# Nanobody variants against a flavobacterial membrane-binding protein

The target is a membrane-binding protein from Flavobacteriia, and the sequence used here may be a single domain of it. The site of interest spans several β-strands and nearby loops, with a mixture of aromatic, polar and charged side chains.

Target sequence: MKALMTICGLLFLSFGFAQEVKPTAEEIAPDTYRVKYYHDNGKVMHEGNYVDGKSNGLWKSYDENGGLIAEGSFKDGKKAGLWNFYKGNEVSSVSYEDNTIAEVKKFYTNNLAVK

Starting nanobody (VHH): QVQLQESGGGLVQPGGSLRLSCAASGFYSDYYFMYWVRQAPEKGLEWVSTIEPLGGKTYYADSVKGRFTVSRDNAKNTLYLQMNSLKPEDAAQYYCAKDPLGGANIGGAYRGQGTQVTVSS

In silico complex, binder last:
């Protein structure tokens, strides 16, 4: 019975309709984990580190095609410093202090050539 | 499809207890920071509790520390909030919330519809 239930569980995972692709976590140092979260198509959606159980250092987020849509750093589990959010040719740069937005600026990439 | 369903709210006397549940579906909740937040009438969202992914630590707002306990049952993909020694100030709509990046910005996080806790004198 357990083998049949396991096979049924695998069939649910193959459909992908109600269950995410399982995230991965690798211990890379004491109390430090490198984690990756995935889109339904198996490409990385979010990646970064947990240190002492909190987000720490650089984190990145990607769309379903692998395009970078956000990046920035955490300090002690709080957004800190410059975060960049990418939407088409627009870049929104947000400066954070303890998860609080300190400043927002918008930029456009060089892909929008001056005409 | 991320879904969160809160339940277990109700009417309780001061000093009483309630256990809230948050049934998660569409994701492996053990891999995410999960939060309890609450909103009283005419107030903004108030952070109540956080549980870290991967068997990590729990954190509580000062107003509930020592009275509330957050926990997770990974086999049921369910988050709990045990609320003891309830006070009138704890009356609120309670929500669980999911944040994959661990920030305290709950305005953009997934949350459920909430469950009402009422504390009557």
């Amino acid at each position: 019975m357990k083998a049949l239930m396991t096979i049924c569980g695998l069939l649910f995972l193959s459909f992908g309709f109600a269950q995410e692709v399982k995230p991965t976590a690798e211990e890379i140092a004491p109390d430090t984990y490198r984690v990756k979260y995935y889109h339904d198509n198996g490409k990385v959606m979010h990646e970064g580190n947990y240190v002492d159980g909190k987000s720490n250092g650089l984190w990145k987020s990607y769309d379903e095609n692998g395009g970078l849509i956000a990046e920035g750093s955490f300090k002690d589990g709080k957004k800190a410093g410059l975060w960049n959010f990418y939407k088409g040719n627009e870049v929104s740069s947000v400066s954070y202090e303890d998860n609080t937005i300190a400043e927002v600026k918008k930029f456009y990439t060089n892909n929008l050539a001056v005409k | 499809q991320v879904q969160l369903q809160e339940s277990g709210g109700g009417l309780v006397q001061p000093g009483g207890s309630l256990r809230l549940s948050c049934a998660a579906s569409g994701f492996y909740s053990d891999y995410y920071f999960m939060y309890w937040v609450r909103q009283a009438p005419e107030k903004g969202l108030e952070w109540v509790s956080t549980i870290e992914p991967l068997g990590g630590k729990t954190y509580y707002a000062d107003s509930v520390k020592g009275r509330f306990t957050v926990s997770r049952d990974n086999a049921k993909n369910t988050l709990y909030l045990q609320m003891n020694s309830l006070k009138p100030e704890d009356a609120a709509q309670y929500y669980c919330a999911k944040d994959p990046l661990g920030g305290a910005n709950i305005g953009g996080a997934y949350r459920g519809q909430g469950t009402q806790v009422t504390v009557s004198s």

Every structure and every effect on binding described here comes from computer prediction, and none is measured. Residues are numbered sequentially along each chain, without an antibody numbering scheme. Each variant is made from, and compared with, the parent sequence, meaning the best design up to that point.

## The three CDR loops

Phe33Trp, in the binder's CDR1, leaves predicted affinity about where it is. Neither the starting design nor this variant can be placed reliably on the target, so there are no trustworthy contacts to show what the larger ring does. Phe33 stays.

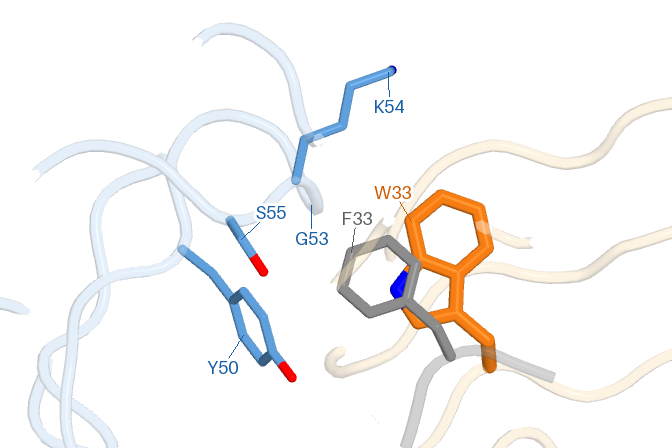
Phe33Trp is shown with the old side chain in gray, the new one in orange, and target Tyr50, Gly53, Lys54 and Ser55 in blue. Only one of the repeated predictions is pictured each time, with dashes for its possible hydrogen bonds; the description keeps to bonds found in a majority of the models.

In CDR3, Leu101Arg comes out roughly level with the parent sequence in the prediction. Trading a hydrophobic side chain for a long, positive one is a substantial chemical change, but the binder's position is uncertain with either, so the tie says little about what this position prefers. Leu101 is retained.

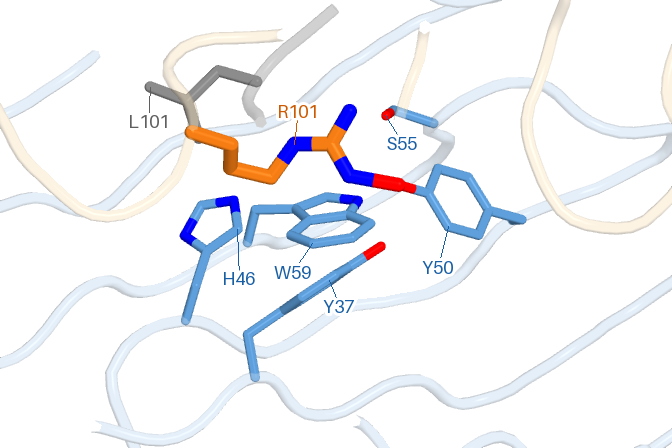
Leu101Arg is shown with target Tyr37, His46, Tyr50, Ser55 and Trp59, with the old binder laid onto the new pose.

Pro53Trp, in CDR2, makes no appreciable difference to computed binding. A small ring that restrains the backbone gives way to a bulky aromatic one, and the docking remains unresolved. The replacement is not carried forward.

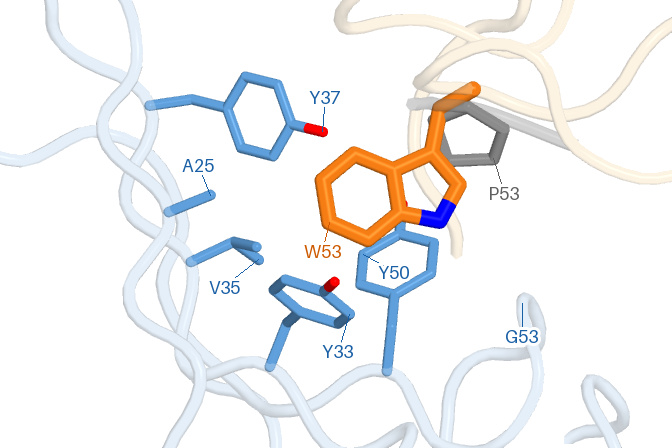
Pro53Trp appears with target residues including Tyr33, Val35, Tyr37 and Tyr50.

With Tyr31Met, in CDR1, predicted affinity falls. Methionine is hydrophobic but flexible, and lacks tyrosine's flat ring and hydroxyl. Either feature could matter, although neither complex is modelled well enough to tell.

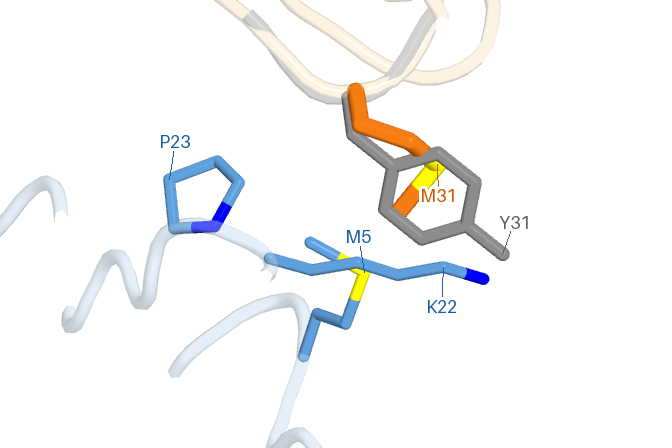
Tyr31Met is drawn with target Met5, Lys22 and Pro23, with the old binder superposed on the new pose.

Tyr31Val puts a short, branched side chain at the same position and also comes out behind in the prediction. There is again no dependable geometry, but the two results together suggest that hydrophobic character alone cannot stand in for this tyrosine. The binder keeps Tyr31.

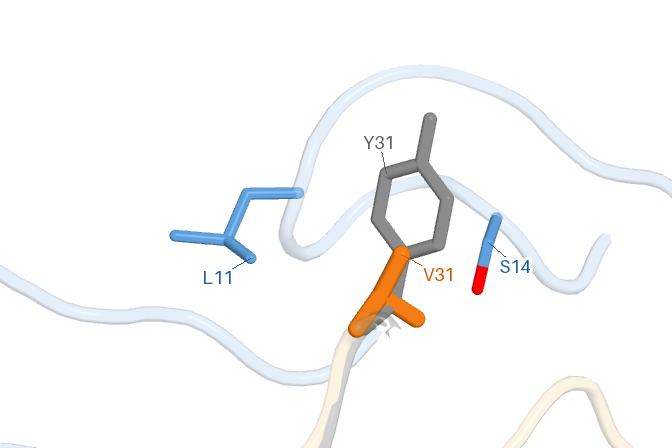
Tyr31Val is shown with target Leu11 and Ser14, with the old binder overlaid on the new pose.

Phe27Asn, also in CDR1, is expected to reduce affinity. An aromatic residue here often helps organize a nanobody's first loop, and a small polar amide may do that less well. This is an inference from general structure, since the binder's placement is still doubtful.

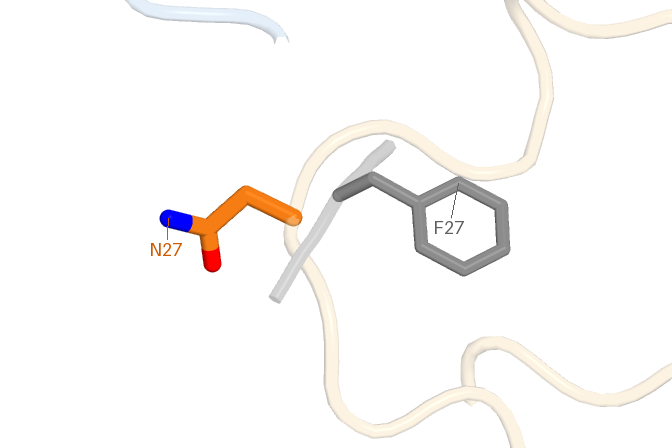
Phe27Asn is shown with the old binder laid onto the new pose and no target residue near enough to draw.

Computed binding goes down with Tyr32Lys. This CDR1 replacement removes a ring and adds a positive charge at once, and without a reliable model of the complex the two effects cannot be separated. Tyr32 remains.

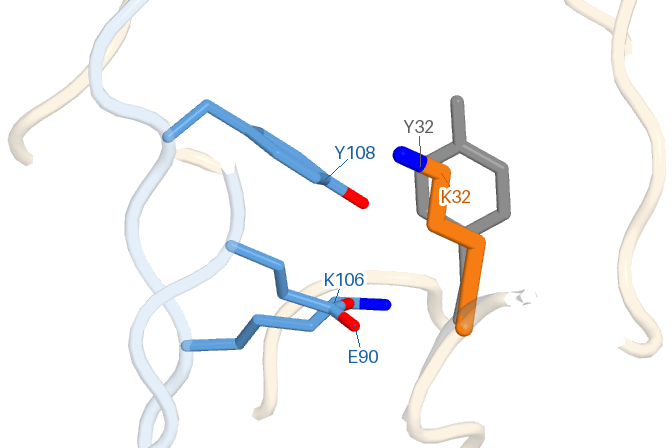
Tyr32Lys appears with target Glu90, Lys106 and Tyr108, with the old binder superposed on the new pose.

Phe27His is predicted to destabilize the complex. The docking is too uncertain to supply a reason, but histidine and asparagine are both smaller and more polar than phenylalanine, so the position may need a hydrophobic ring. The starting design is still the parent sequence.

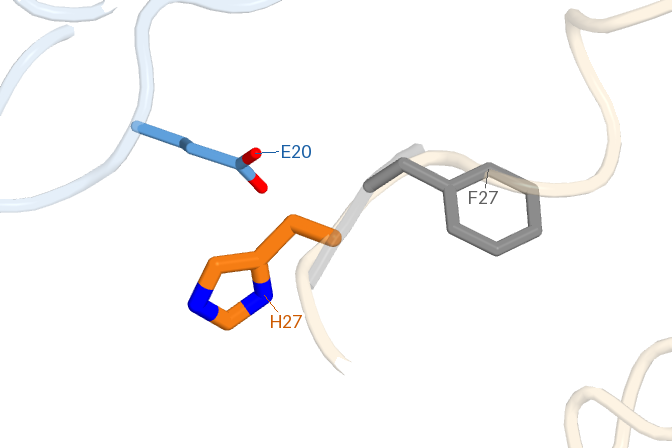
Phe27His is shown beside target Glu20.

## CDR2 and the surface facing it

Leu54Ile, in CDR2, comes out ahead in the prediction. The binder now takes a well-defined position, with Ile54 resting against target Tyr33 and Tyr50. Isoleucine has the same size as leucine but branches closer to the backbone, which may fit these rings better or steady the loop. Because the leucine version has no reliable contacts to compare, that explanation is tentative. This variant becomes the parent sequence.

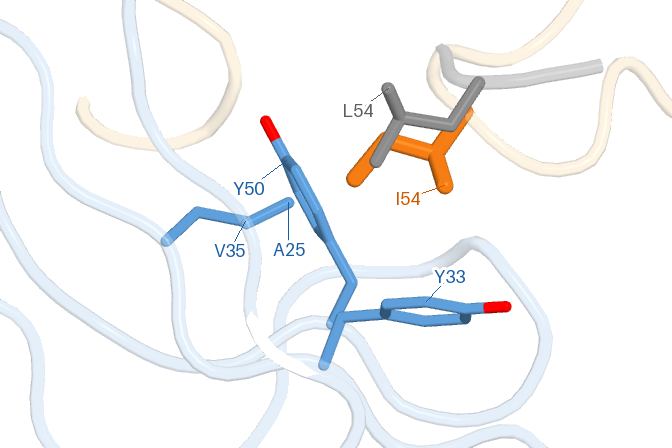
Leu54Ile is drawn with target Ala25, Tyr33, Val35 and Tyr50.

With Tyr59Glu, further along CDR2, predicted affinity rises sharply. The binder's tyrosine forms a hydrogen bond to target Lys54, whereas the glutamate forms a salt bridge with it. A carboxylate can accept hydrogen bonds as a hydroxyl does while also complementing the lysine's positive charge, which probably accounts for the gain. Glu59 joins Ile54 in the parent sequence.

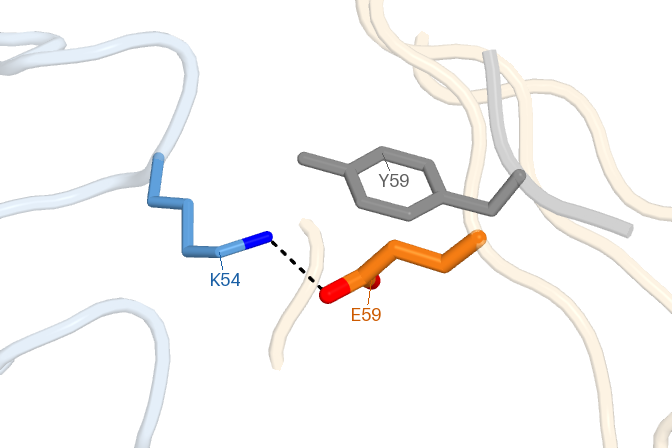
Tyr59Glu is shown with target Lys54.

## CDR3 and CDR1 at the interface

Leu101Asp, in CDR3, is expected to reduce affinity. In the parent sequence, Leu101 lies against target Trp59 and Phe74, and its backbone forms a hydrogen bond to target Ser55. Aspartate loses these contacts and touches target His46 instead.

The loop finds other partners: the backbone of binder Gly103 bonds to target Tyr50 and Ser55, and binder Ala104 meets His46. These apparently do not compensate, perhaps because a short, charged side chain is a poor cover for an aromatic patch. Leu101 is kept.

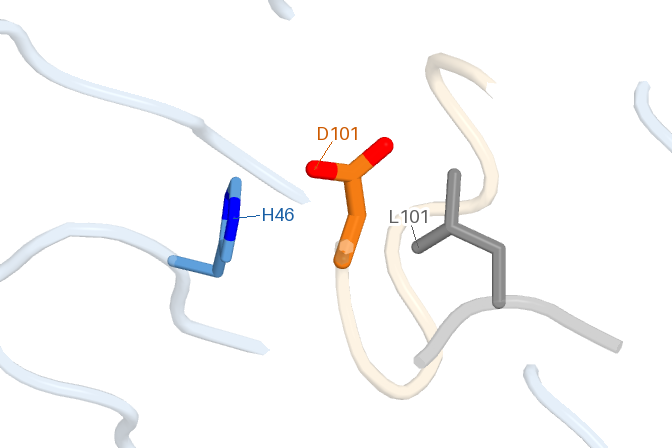
Leu101Asp appears with target His46, with the old binder overlaid on the new pose.

Tyr28Thr, in CDR1, sends computed binding steeply down. Binder Tyr28 lies along target Gln19, Glu20 and Lys22, and its backbone forms a hydrogen bond to Glu20. With threonine, the binder can no longer be placed with confidence. The broad ring probably helps hold this target loop by covering the nonpolar stems of its side chains, an area too wide for threonine. The parent sequence is unchanged.

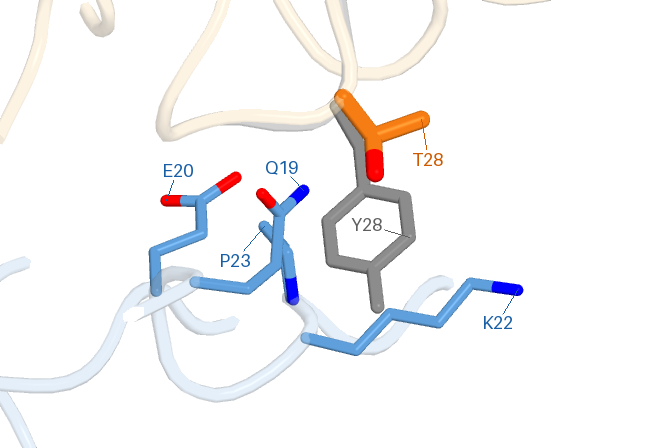
Tyr28Thr is shown with target Gln19, Glu20, Lys22 and Pro23, with the variant laid onto the earlier design's pose.

Back in CDR3, Leu101Phe is predicted to stabilize the complex. Phenylalanine preserves leucine's contacts with target Trp59 and Phe74 and the backbone hydrogen bond to target Ser55, and it also reaches target His46. A larger, flat hydrophobic group seems to fill this aromatic patch more completely.

Aspartate touches His46 too, so the benefit likely comes from adding that contact while keeping the others. The earlier tie with arginine arises in a binder with no settled position and is not a comparable test. Phe101 is carried forward.

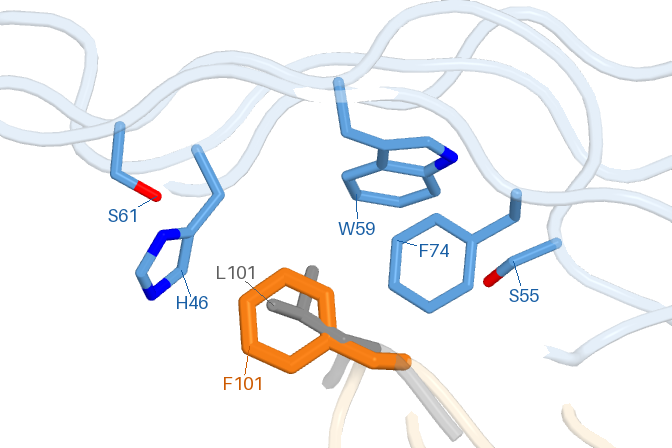
Leu101Phe is drawn among target His46, Ser55, Trp59, Ser61 and Phe74.

Tyr28Thr, now made in the parent sequence carrying Phe101, comes out far behind in the prediction. This time the variant's contacts can be read. Threonine retains the backbone hydrogen bond to target Glu20 and adds a side-chain bond to it, but gives up tyrosine's packing along target Gln19, Glu20, Lys22 and Pro23.

Its neighbors in the binder are affected as well. Gly26 and Tyr32 lose their hydrogen bonds to Glu20 and Phe27 loses contact with it, although Tyr32 picks up Pro23. The ring at position 28 thus appears to keep much of CDR1 aligned with the target, a role that an added hydrogen bond does not replace. Tyr28 stays.

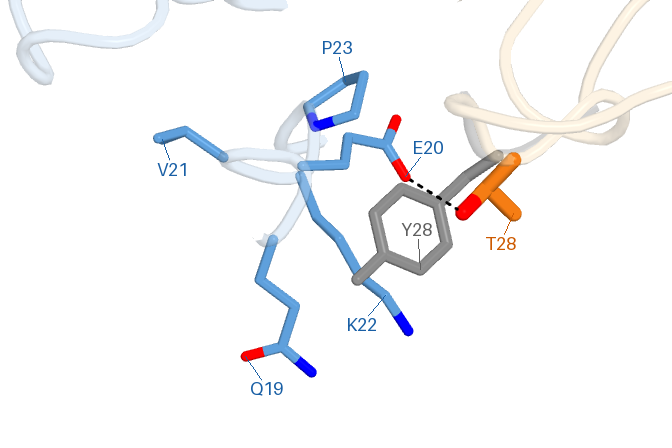
Tyr28Thr appears with target Gln19, Glu20, Val21, Lys22 and Pro23.

## CDR2 and CDR1 along the target's loops

Lys57Arg, in CDR2, leaves computed binding essentially unchanged. The lysine only grazes target Asp52. Arginine lies against that residue, forms a hydrogen bond to its backbone and makes a salt bridge with target Asp31. The richer contacts do not explain the tie, though the cost of ordering a flexible side chain and stripping water from it may offset them. Lys57 is retained.

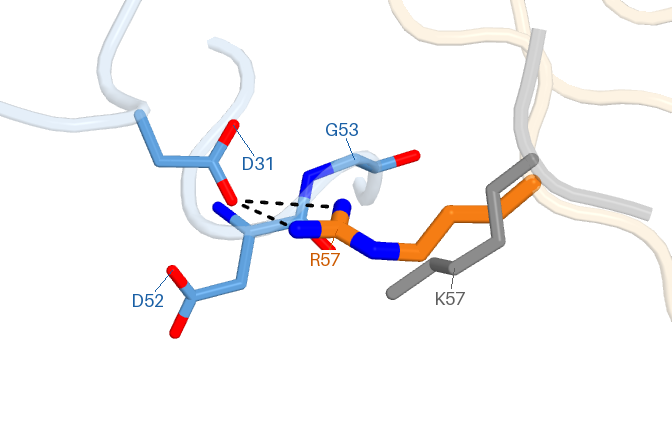
Lys57Arg is shown with target Asp31, Asp52 and Gly53.

Gly26Leu, at the start of CDR1, is expected to reduce affinity greatly. The glycine pairs with target Glu20 through a hydrogen bond between their backbones. Leucine loses that bond and leans on target Gln19, while binder Tyr28 loses both its contact with Gln19 and its backbone bond to Glu20.

New contacts do appear: binder Tyr31 meets target Ala25, binder Tyr32 meets target Pro23, and binder Lys98 forms a salt bridge with Glu20. The likely reading is that glycine, having no side chain, permits a backbone shape or close approach that is worth more than these additions. Gly26 remains.

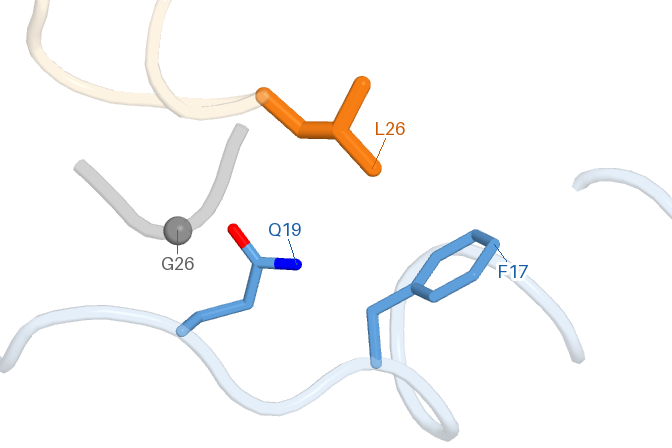
Gly26Leu is drawn with target Phe17 and Gln19, with the old binder superposed on the new pose.

With Tyr31His, in CDR1, predicted affinity falls by a wide margin. In the parent sequence, Tyr31 sits against target Lys22, Pro23 and Thr24, and its backbone forms a hydrogen bond to target Tyr37. The histidine variant has no dependable position on the target. Together with the methionine and valine results, this suggests that the position needs tyrosine's large ring, and possibly its hydroxyl. The replacement is dropped.

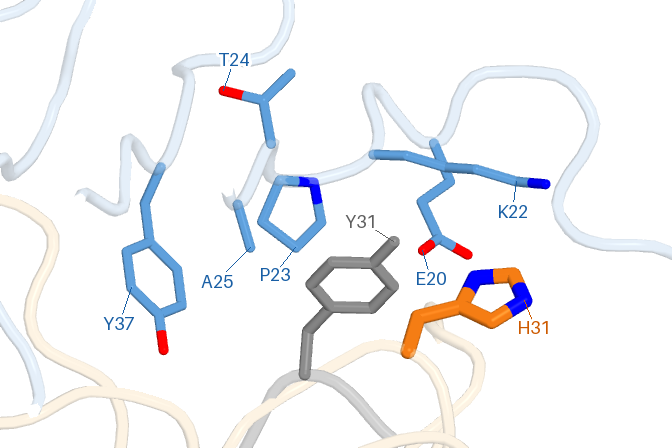
Tyr31His appears with target residues including Lys22, Pro23, Thr24 and Tyr37.

## The whole interface

The best design in the series carries Leu54Ile/Tyr59Glu/Leu101Phe. It comes out far ahead of the starting design in the prediction, and its interface is modelled with confidence.

Final sequence: QVQLQESGGGLVQPGGSLRLSCAASGFYSDYYFMYWVRQAPEKGLEWVSTIEPIGGKTEYADSVKGRFTVSRDNAKNTLYLQMNSLKPEDAAQYYCAKDPFGGANIGGAYRGQGTQVTVSS

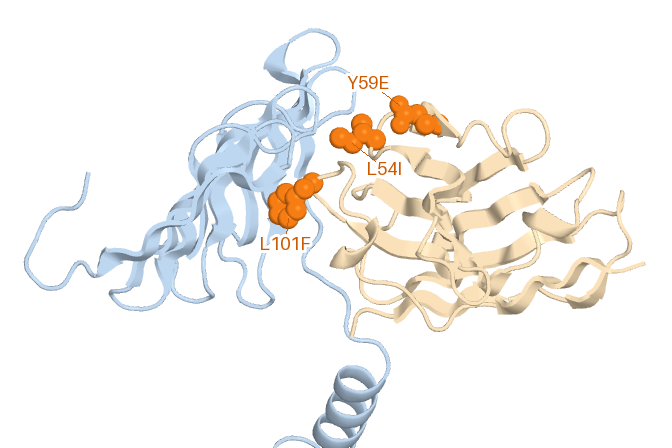
The final complex is shown with the target in pale blue, the binder in pale orange, and the side chains of Leu54Ile/Tyr59Glu/Leu101Phe as orange spheres.

Along the target stretch from Ala18 to Thr24, the predictions favor backbone pairing supported by aromatic rings. Binder Gln1 and Gly26 bond to the backbones of target Ala18 and Glu20, respectively, while binder Phe27, Tyr28, Tyr31 and Tyr32 lie against the same stretch. Glycine is preferred at position 26, and large rings at the other CDR1 positions just named.

On the target's strands, the predictions favor hydrophobic side chains of matching shape. Binder Ile54 fits against target Ala25, Tyr33 and Tyr50, and binder Phe101 against target His46, Trp59 and Phe74. Binder Phe33, Pro53 and Pro100 also gather around target Tyr50, though their preferences are not established. Opposite target Lys54, an acidic side chain is favored at binder position 59, and binder Glu52 forms a salt bridge with the same lysine.

The predictions argue against a bulky residue at binder position 26, smaller or nonaromatic residues at 27, 28, 31 and 32, and a negative charge at 101. Extra polar contacts alone bring no expected gain at position 57, and in CDR1 they do not make up for lost ring packing or backbone pairing.